Scientist: A phenylalanine sits on a loop of our target, the Rieske domain-containing protein from Alphaproteobacteria. How does this 84-residue minibinder meet it?

Target: MSESEHVWRAVARVDEVMAGVVLEVAVGNKRVILVRVDGEVVAYQGTCPHQFARLGRGTIADGWLHCPHHRAKFQLTDGTCGPGWDLPALQRHDLRINDGAVHLQDPLE

Starting binder: HLHLSKKEFEKYFQIFLEVGRENMNIMMSVIMKLENGKEEEAKEGRLILQEQLRKKLKKEGVKYSDEELRIIVKLSLERIIKNQ

Colleague: The binder's Leu17, Met24, Met27, Ile31 and Ile80 surround that ring, the target's Phe52. All structures here are predictions, and every effect on binding is computed from them rather than measured.

Scientist: Compare each variant with the parent, the best design so far. What does p.Met32Trp do, in binder helix 2?

Colleague: It gives a better predicted binder and becomes the parent. Methionine lies against the target's Asn29 and Lys30, tryptophan against Asn29 and Arg31. The broad ring plausibly covers this edge better, and the binder's Met28 now reaches Lys30.

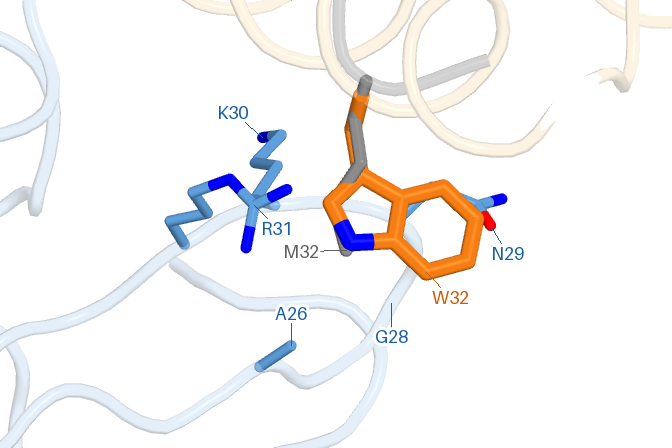
The p.Met32Trp swap near Asn29, Lys30 and Arg31, with the old side chain gray, the new one orange and target residues blue. Only one of the repeated predictions is pictured each time, with dashes for its possible hydrogen bonds; the text goes by what most predictions agree on, which may be fewer bonds.

Scientist: And p.Met28Asn + p.Gln84Ser, in helix 2 and at the binder's tail?

Colleague: The pair is computed to be unfavorable. Met28 spans the target's Lys30, Gln45 and Thr47, whereas asparagine keeps only Thr47, with a hydrogen bond. Ser84 loses the hydrogen bonds to the target's Phe52, Arg54, Arg57 and His69. Either shortening could be responsible.

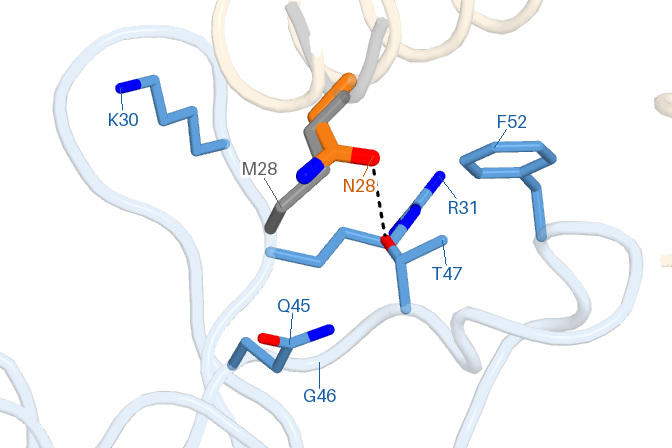
The p.Met28Asn swap near the target's Lys30, Gln45 and Thr47.

Scientist: What about p.Arg21Glu + p.Met24Ile, in helices 1 and 2?

Colleague: That is a far poorer predicted binder, with no reliable placement on the target. The parent's Arg21 hydrogen-bonds to the backbone of the target's Pro49 and His50, while Met24 touches Thr47, Pro49 and Phe52. Glutamate cannot donate those bonds and isoleucine has less reach, but their effects are inseparable here.

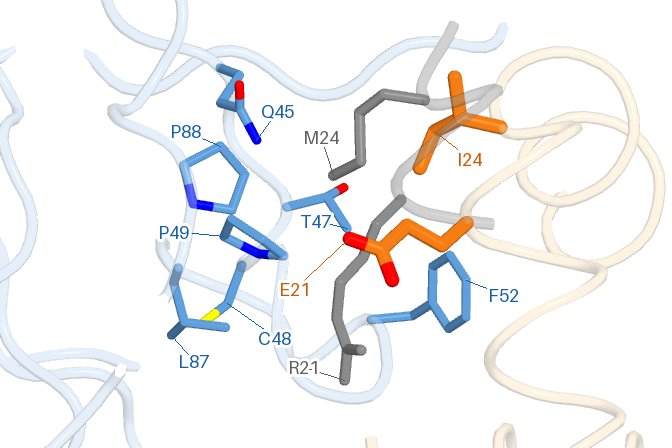
The p.Arg21Glu + p.Met24Ile swaps near the target's Pro49, Phe52 and Leu87.

Scientist: How does p.Leu17Trp fare, in helix 1?

Colleague: It is computed to be unfavorable. Tryptophan touches the target's Gln51 and Phe52 just as leucine does, so its bulk finds no new partner. The binder's Arg21 also leaves the target's Leu87, perhaps through crowding.

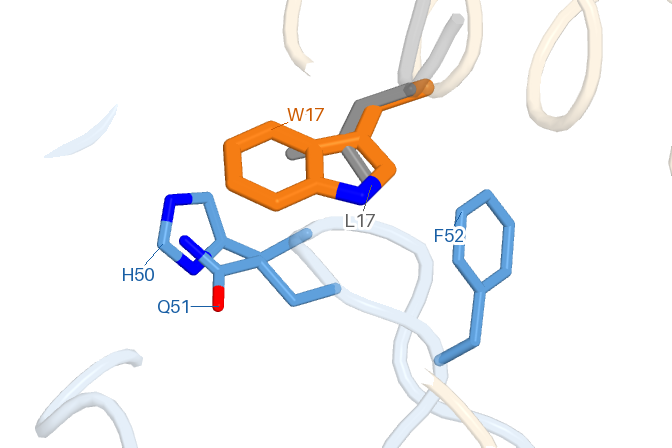
The p.Leu17Trp swap beside the target's Gln51 and Phe52.

Scientist: Then p.Phe13Tyr + p.Met28Lys?

Colleague: A much poorer predicted binder results. In helix 1, Tyr13 hydrogen-bonds to the target's Gln51, which phenylalanine only grazes. Lys28, however, loses the target's Gln45 and brings positive charge beside Lys30. Repulsion is plausible, though neither swap is isolated.

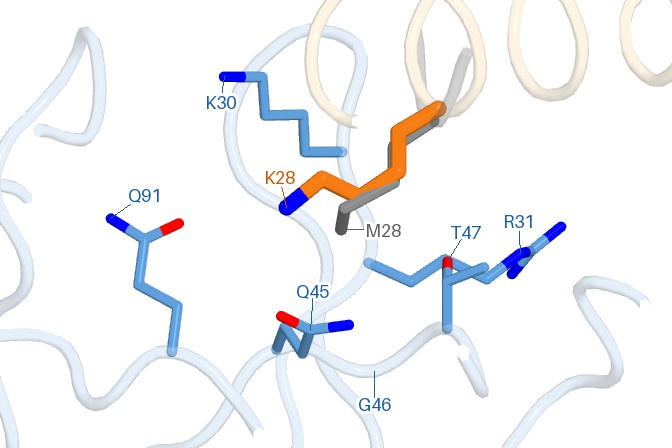
The p.Met28Lys swap near the target's Lys30, Gln45 and Thr47.

Scientist: Does p.Glu35Asp, in helix 2, matter?

Colleague: It is computed to be about neutral, so the parent stays. Either acid forms a salt bridge with the target's Arg31.

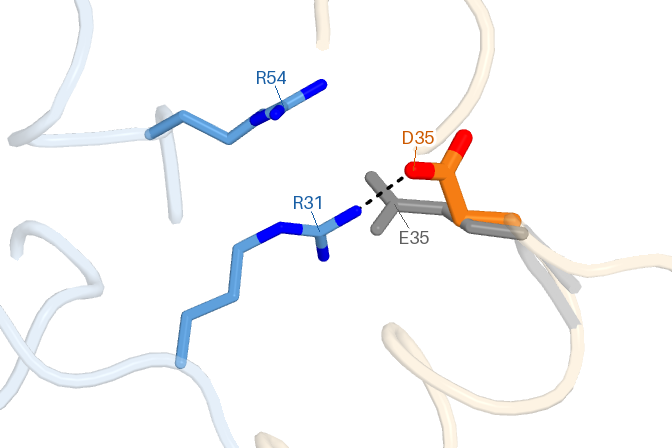
The p.Glu35Asp swap near the target's Arg31 and Arg54.

Scientist: What happens with p.Met28Tyr?

Colleague: It is computed to be strongly unfavorable. Tyrosine hydrogen-bonds to the target's Gln45 and touches Thr47 and Phe52, but leaves Lys30. The binder's Met24 loses Thr47 and Phe52, suggesting that the rigid ring displaces its neighbor.

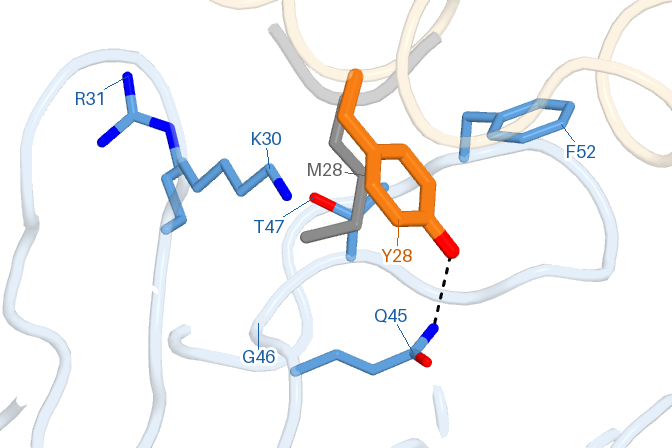
The p.Met28Tyr swap among the target's Gln45, Thr47 and Phe52.

Scientist: And p.Leu17Ser?

Colleague: This variant is a better predicted binder, and the new parent. Serine keeps the target's Phe52 but releases Gln51, against which the binder's Phe13 now settles. The smaller side chain may let helix 1 sit more comfortably.

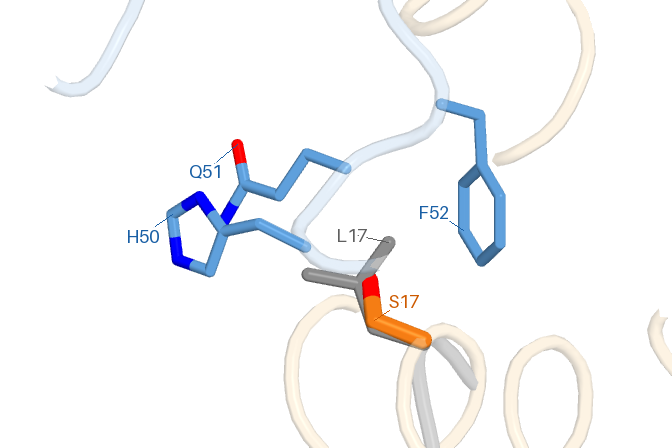
The p.Leu17Ser swap beside the target's Gln51 and Phe52.

Scientist: What of p.Phe13Arg + p.Asn83Asp, in helices 1 and 4?

Colleague: Predicted binding is essentially unchanged, and neither swap is kept. Arg13 replaces packing on the target's Gln51 with a hydrogen bond, and the binder's Gln14 and Ser17 bond to it too. Position 83 loses its backbone hydrogen bond to the target's His69, so gains and losses may cancel.

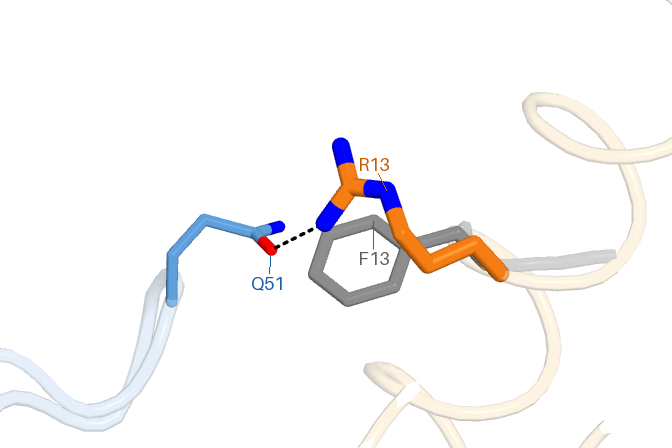
The p.Phe13Arg swap beside the target's Gln51.

Scientist: How about p.Met28Asn alone?

Colleague: It makes a far poorer predicted binder. Asparagine still touches the target's Lys30 and hydrogen-bonds to Thr47 and the Arg31 backbone, but loses Gln45. Those bonds apparently cannot replace methionine's long, nonpolar surface.

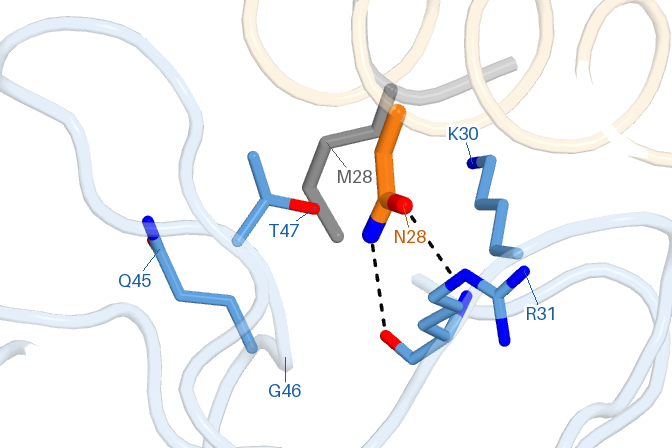
The p.Met28Asn swap near the target's Arg31, Gln45 and Thr47.

Scientist: And p.Glu35Asp on the Ser17 parent?

Colleague: Here it is computed to be favorable, and it is carried forward. The salt bridge to the target's Arg31 persists, while the binder's Gln84 loses its bond to the target's Arg54 backbone. The contacts don't explain the gain.

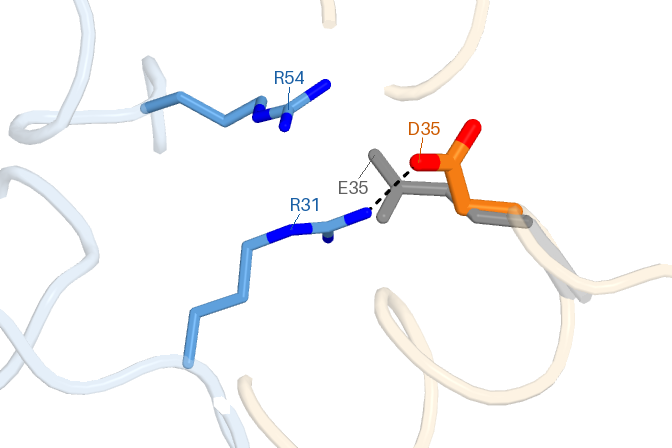
The p.Glu35Asp swap facing the target's Arg31 and Arg54.

Scientist: What does p.Ser17Trp do?

Colleague: The swap is computed to be very unfavorable. Tryptophan adds the target's Gln51 to serine's Phe52 contact, but the binder's Phe13 loses Gln51. Again the ring seems to compete with its neighbors.

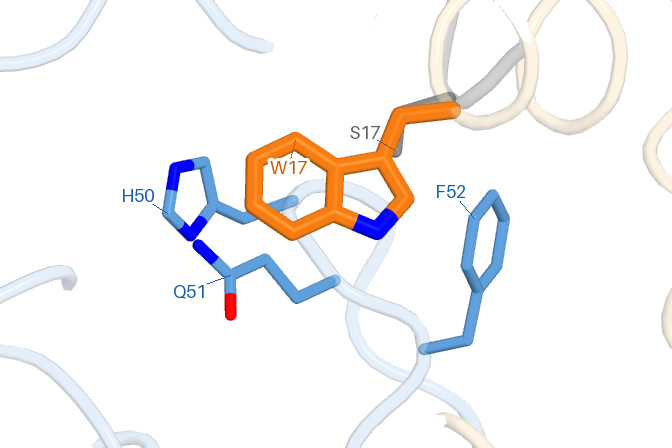
The p.Ser17Trp swap near the target's His50, Gln51 and Phe52.

Scientist: And p.Ser17Trp + p.Arg21Ile?

Colleague: Together they make a better predicted binder, which becomes the parent. Trp17 now lies along the target's Pro49, His50, Gln51 and Phe52, taking over Arg21's hydrogen bond to the Pro49 backbone. Ile21 instead touches the target's Phe52 and Pro88. Farther off, the binder's Asp35 gains a salt bridge to Arg54, and its Gln84 bonds to Arg31. Removing arginine, a helical turn away, probably makes room for tryptophan, though Ile21 alone is untested.

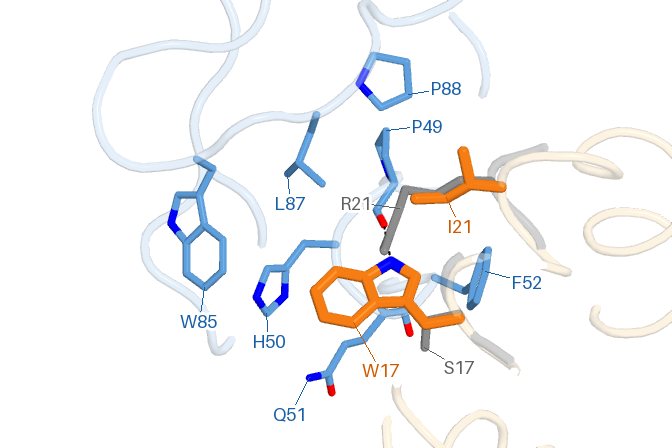
The p.Ser17Trp + p.Arg21Ile swaps near the target's Pro49, His50, Phe52 and Pro88.

Scientist: How does p.Met24Val compare?

Colleague: It is a much poorer predicted binder, without a trustworthy docked structure. Met24 bridges the target's Pro49 and Phe52, and short, branched valine probably cannot fill that space.

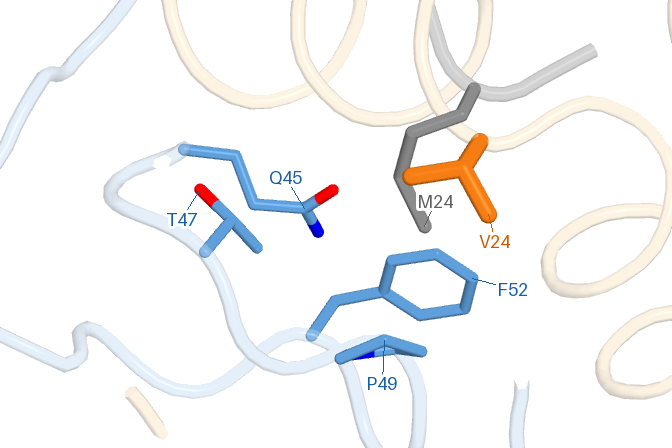
The p.Met24Val swap near the target's Pro49 and Phe52.

Scientist: What about p.Ile31Arg, in helix 2?

Colleague: That is computed to be highly unfavorable. Isoleucine rests against the target's Phe52. Arginine instead bonds to that residue's backbone and touches Arg54, but brings like charge near the target's own Arg31. The binder's Asp35 also loses Arg54. Lost packing and repulsion likely both contribute.

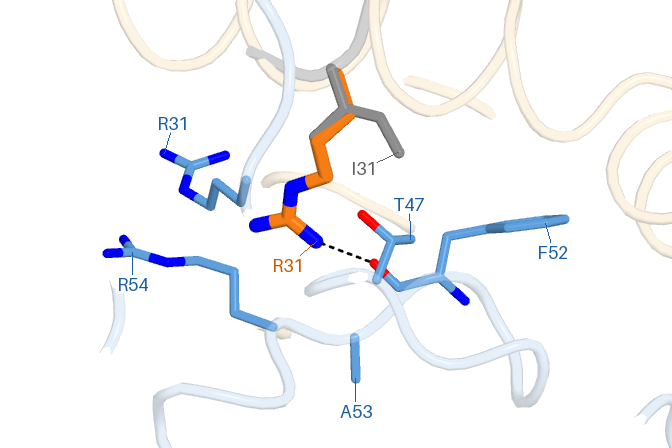
The p.Ile31Arg swap among the target's Arg31, Phe52 and Arg54.

Scientist: And p.Met27Asp, one turn earlier?

Colleague: The variant is a far poorer predicted binder, and its position on the target is uncertain. Met27 lies against the target's Phe52, where a short, charged group would presumably be costly to bury.

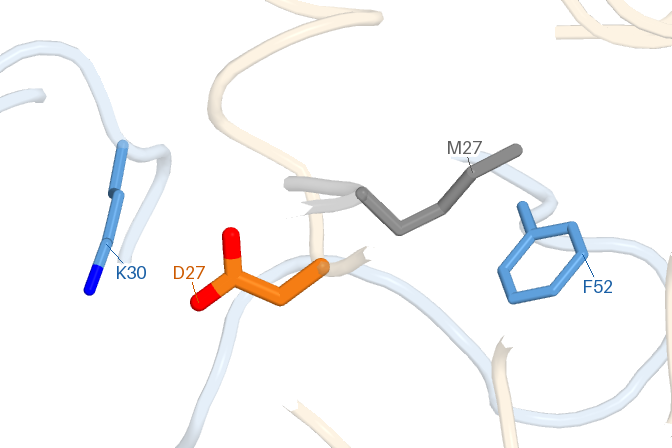
The p.Met27Asp variant laid onto the parent's pose, near the target's Lys30 and Phe52.

Scientist: How does p.Met28Tyr do on this parent?

Colleague: It is computed to be strongly unfavorable here too, now with no dependable binding mode. Methionine's flexible fit across the target's Lys30, Gln45 and Thr47 seems hard for a ring to copy.

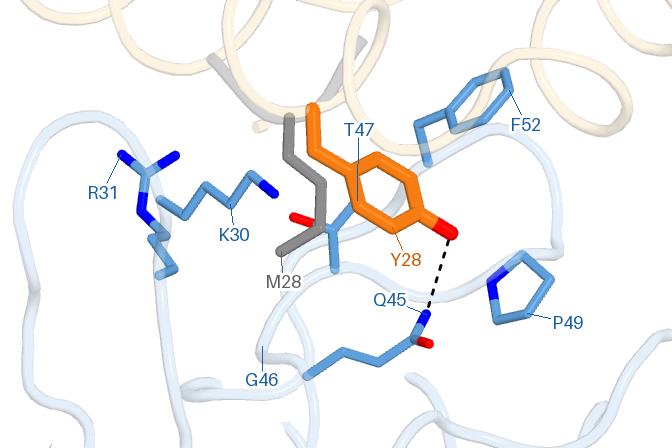
The p.Met28Tyr swap near the target's Lys30, Gln45 and Thr47.

Scientist: And p.Ile31Asp?

Colleague: It yields a much poorer predicted binder. Aspartate forms a salt bridge with the target's Arg31, but the Phe52 packing goes, as does the bond from the binder's Gln84 to Arg31. With both charges unfavorable, nonpolar contact looks like this position's job.

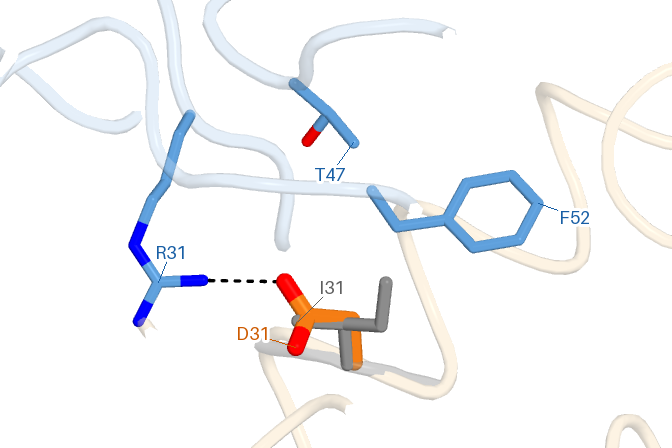
The p.Ile31Asp swap near the target's Arg31 and Phe52.

Scientist: Which design is best overall?

Colleague: The one carrying p.Leu17Trp + p.Arg21Ile + p.Met32Trp + p.Glu35Asp relative to the start. It is a far better predicted binder than the starting design, with a confidently modelled interface.

Its sequence: HLHLSKKEFEKYFQIFWEVGIENMNIMMSVIWKLDNGKEEEAKEGRLILQEQLRKKLKKEGVKYSDEELRIIVKLSLERIIKNQ

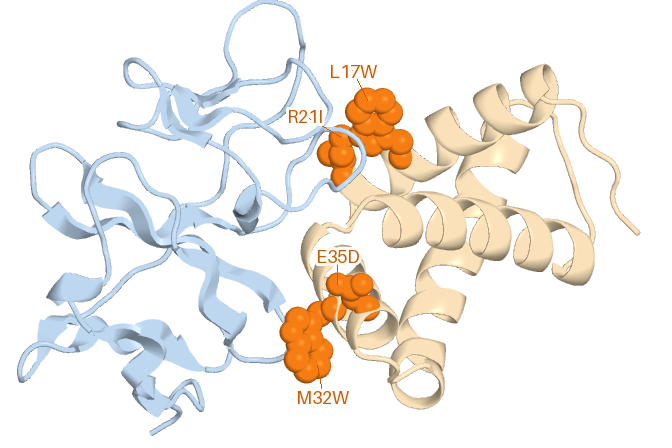
The final complex, with the target pale blue, the binder pale orange and side chains differing from the start as orange spheres.

Scientist: So what does this target want from a binder?

Colleague: The predictions favor a nonpolar collar around the target's Phe52, built from the binder's Trp17, Ile21, Met24, Met27, Ile31 and Ile80, with flexible Met28 across the target's Lys30, Gln45 and Thr47. At the edge, they favor binder Trp32 against the target's Asn29 and Arg31, and binder Asp35 facing Arg31 and Arg54. Tryptophan suits position 17 when paired with Ile21, whereas serine does best beside Arg21. They disfavor charge at binder positions 27 and 31, a short branched residue at 24, and polar or aromatic replacements at 28, even when these add hydrogen bonds.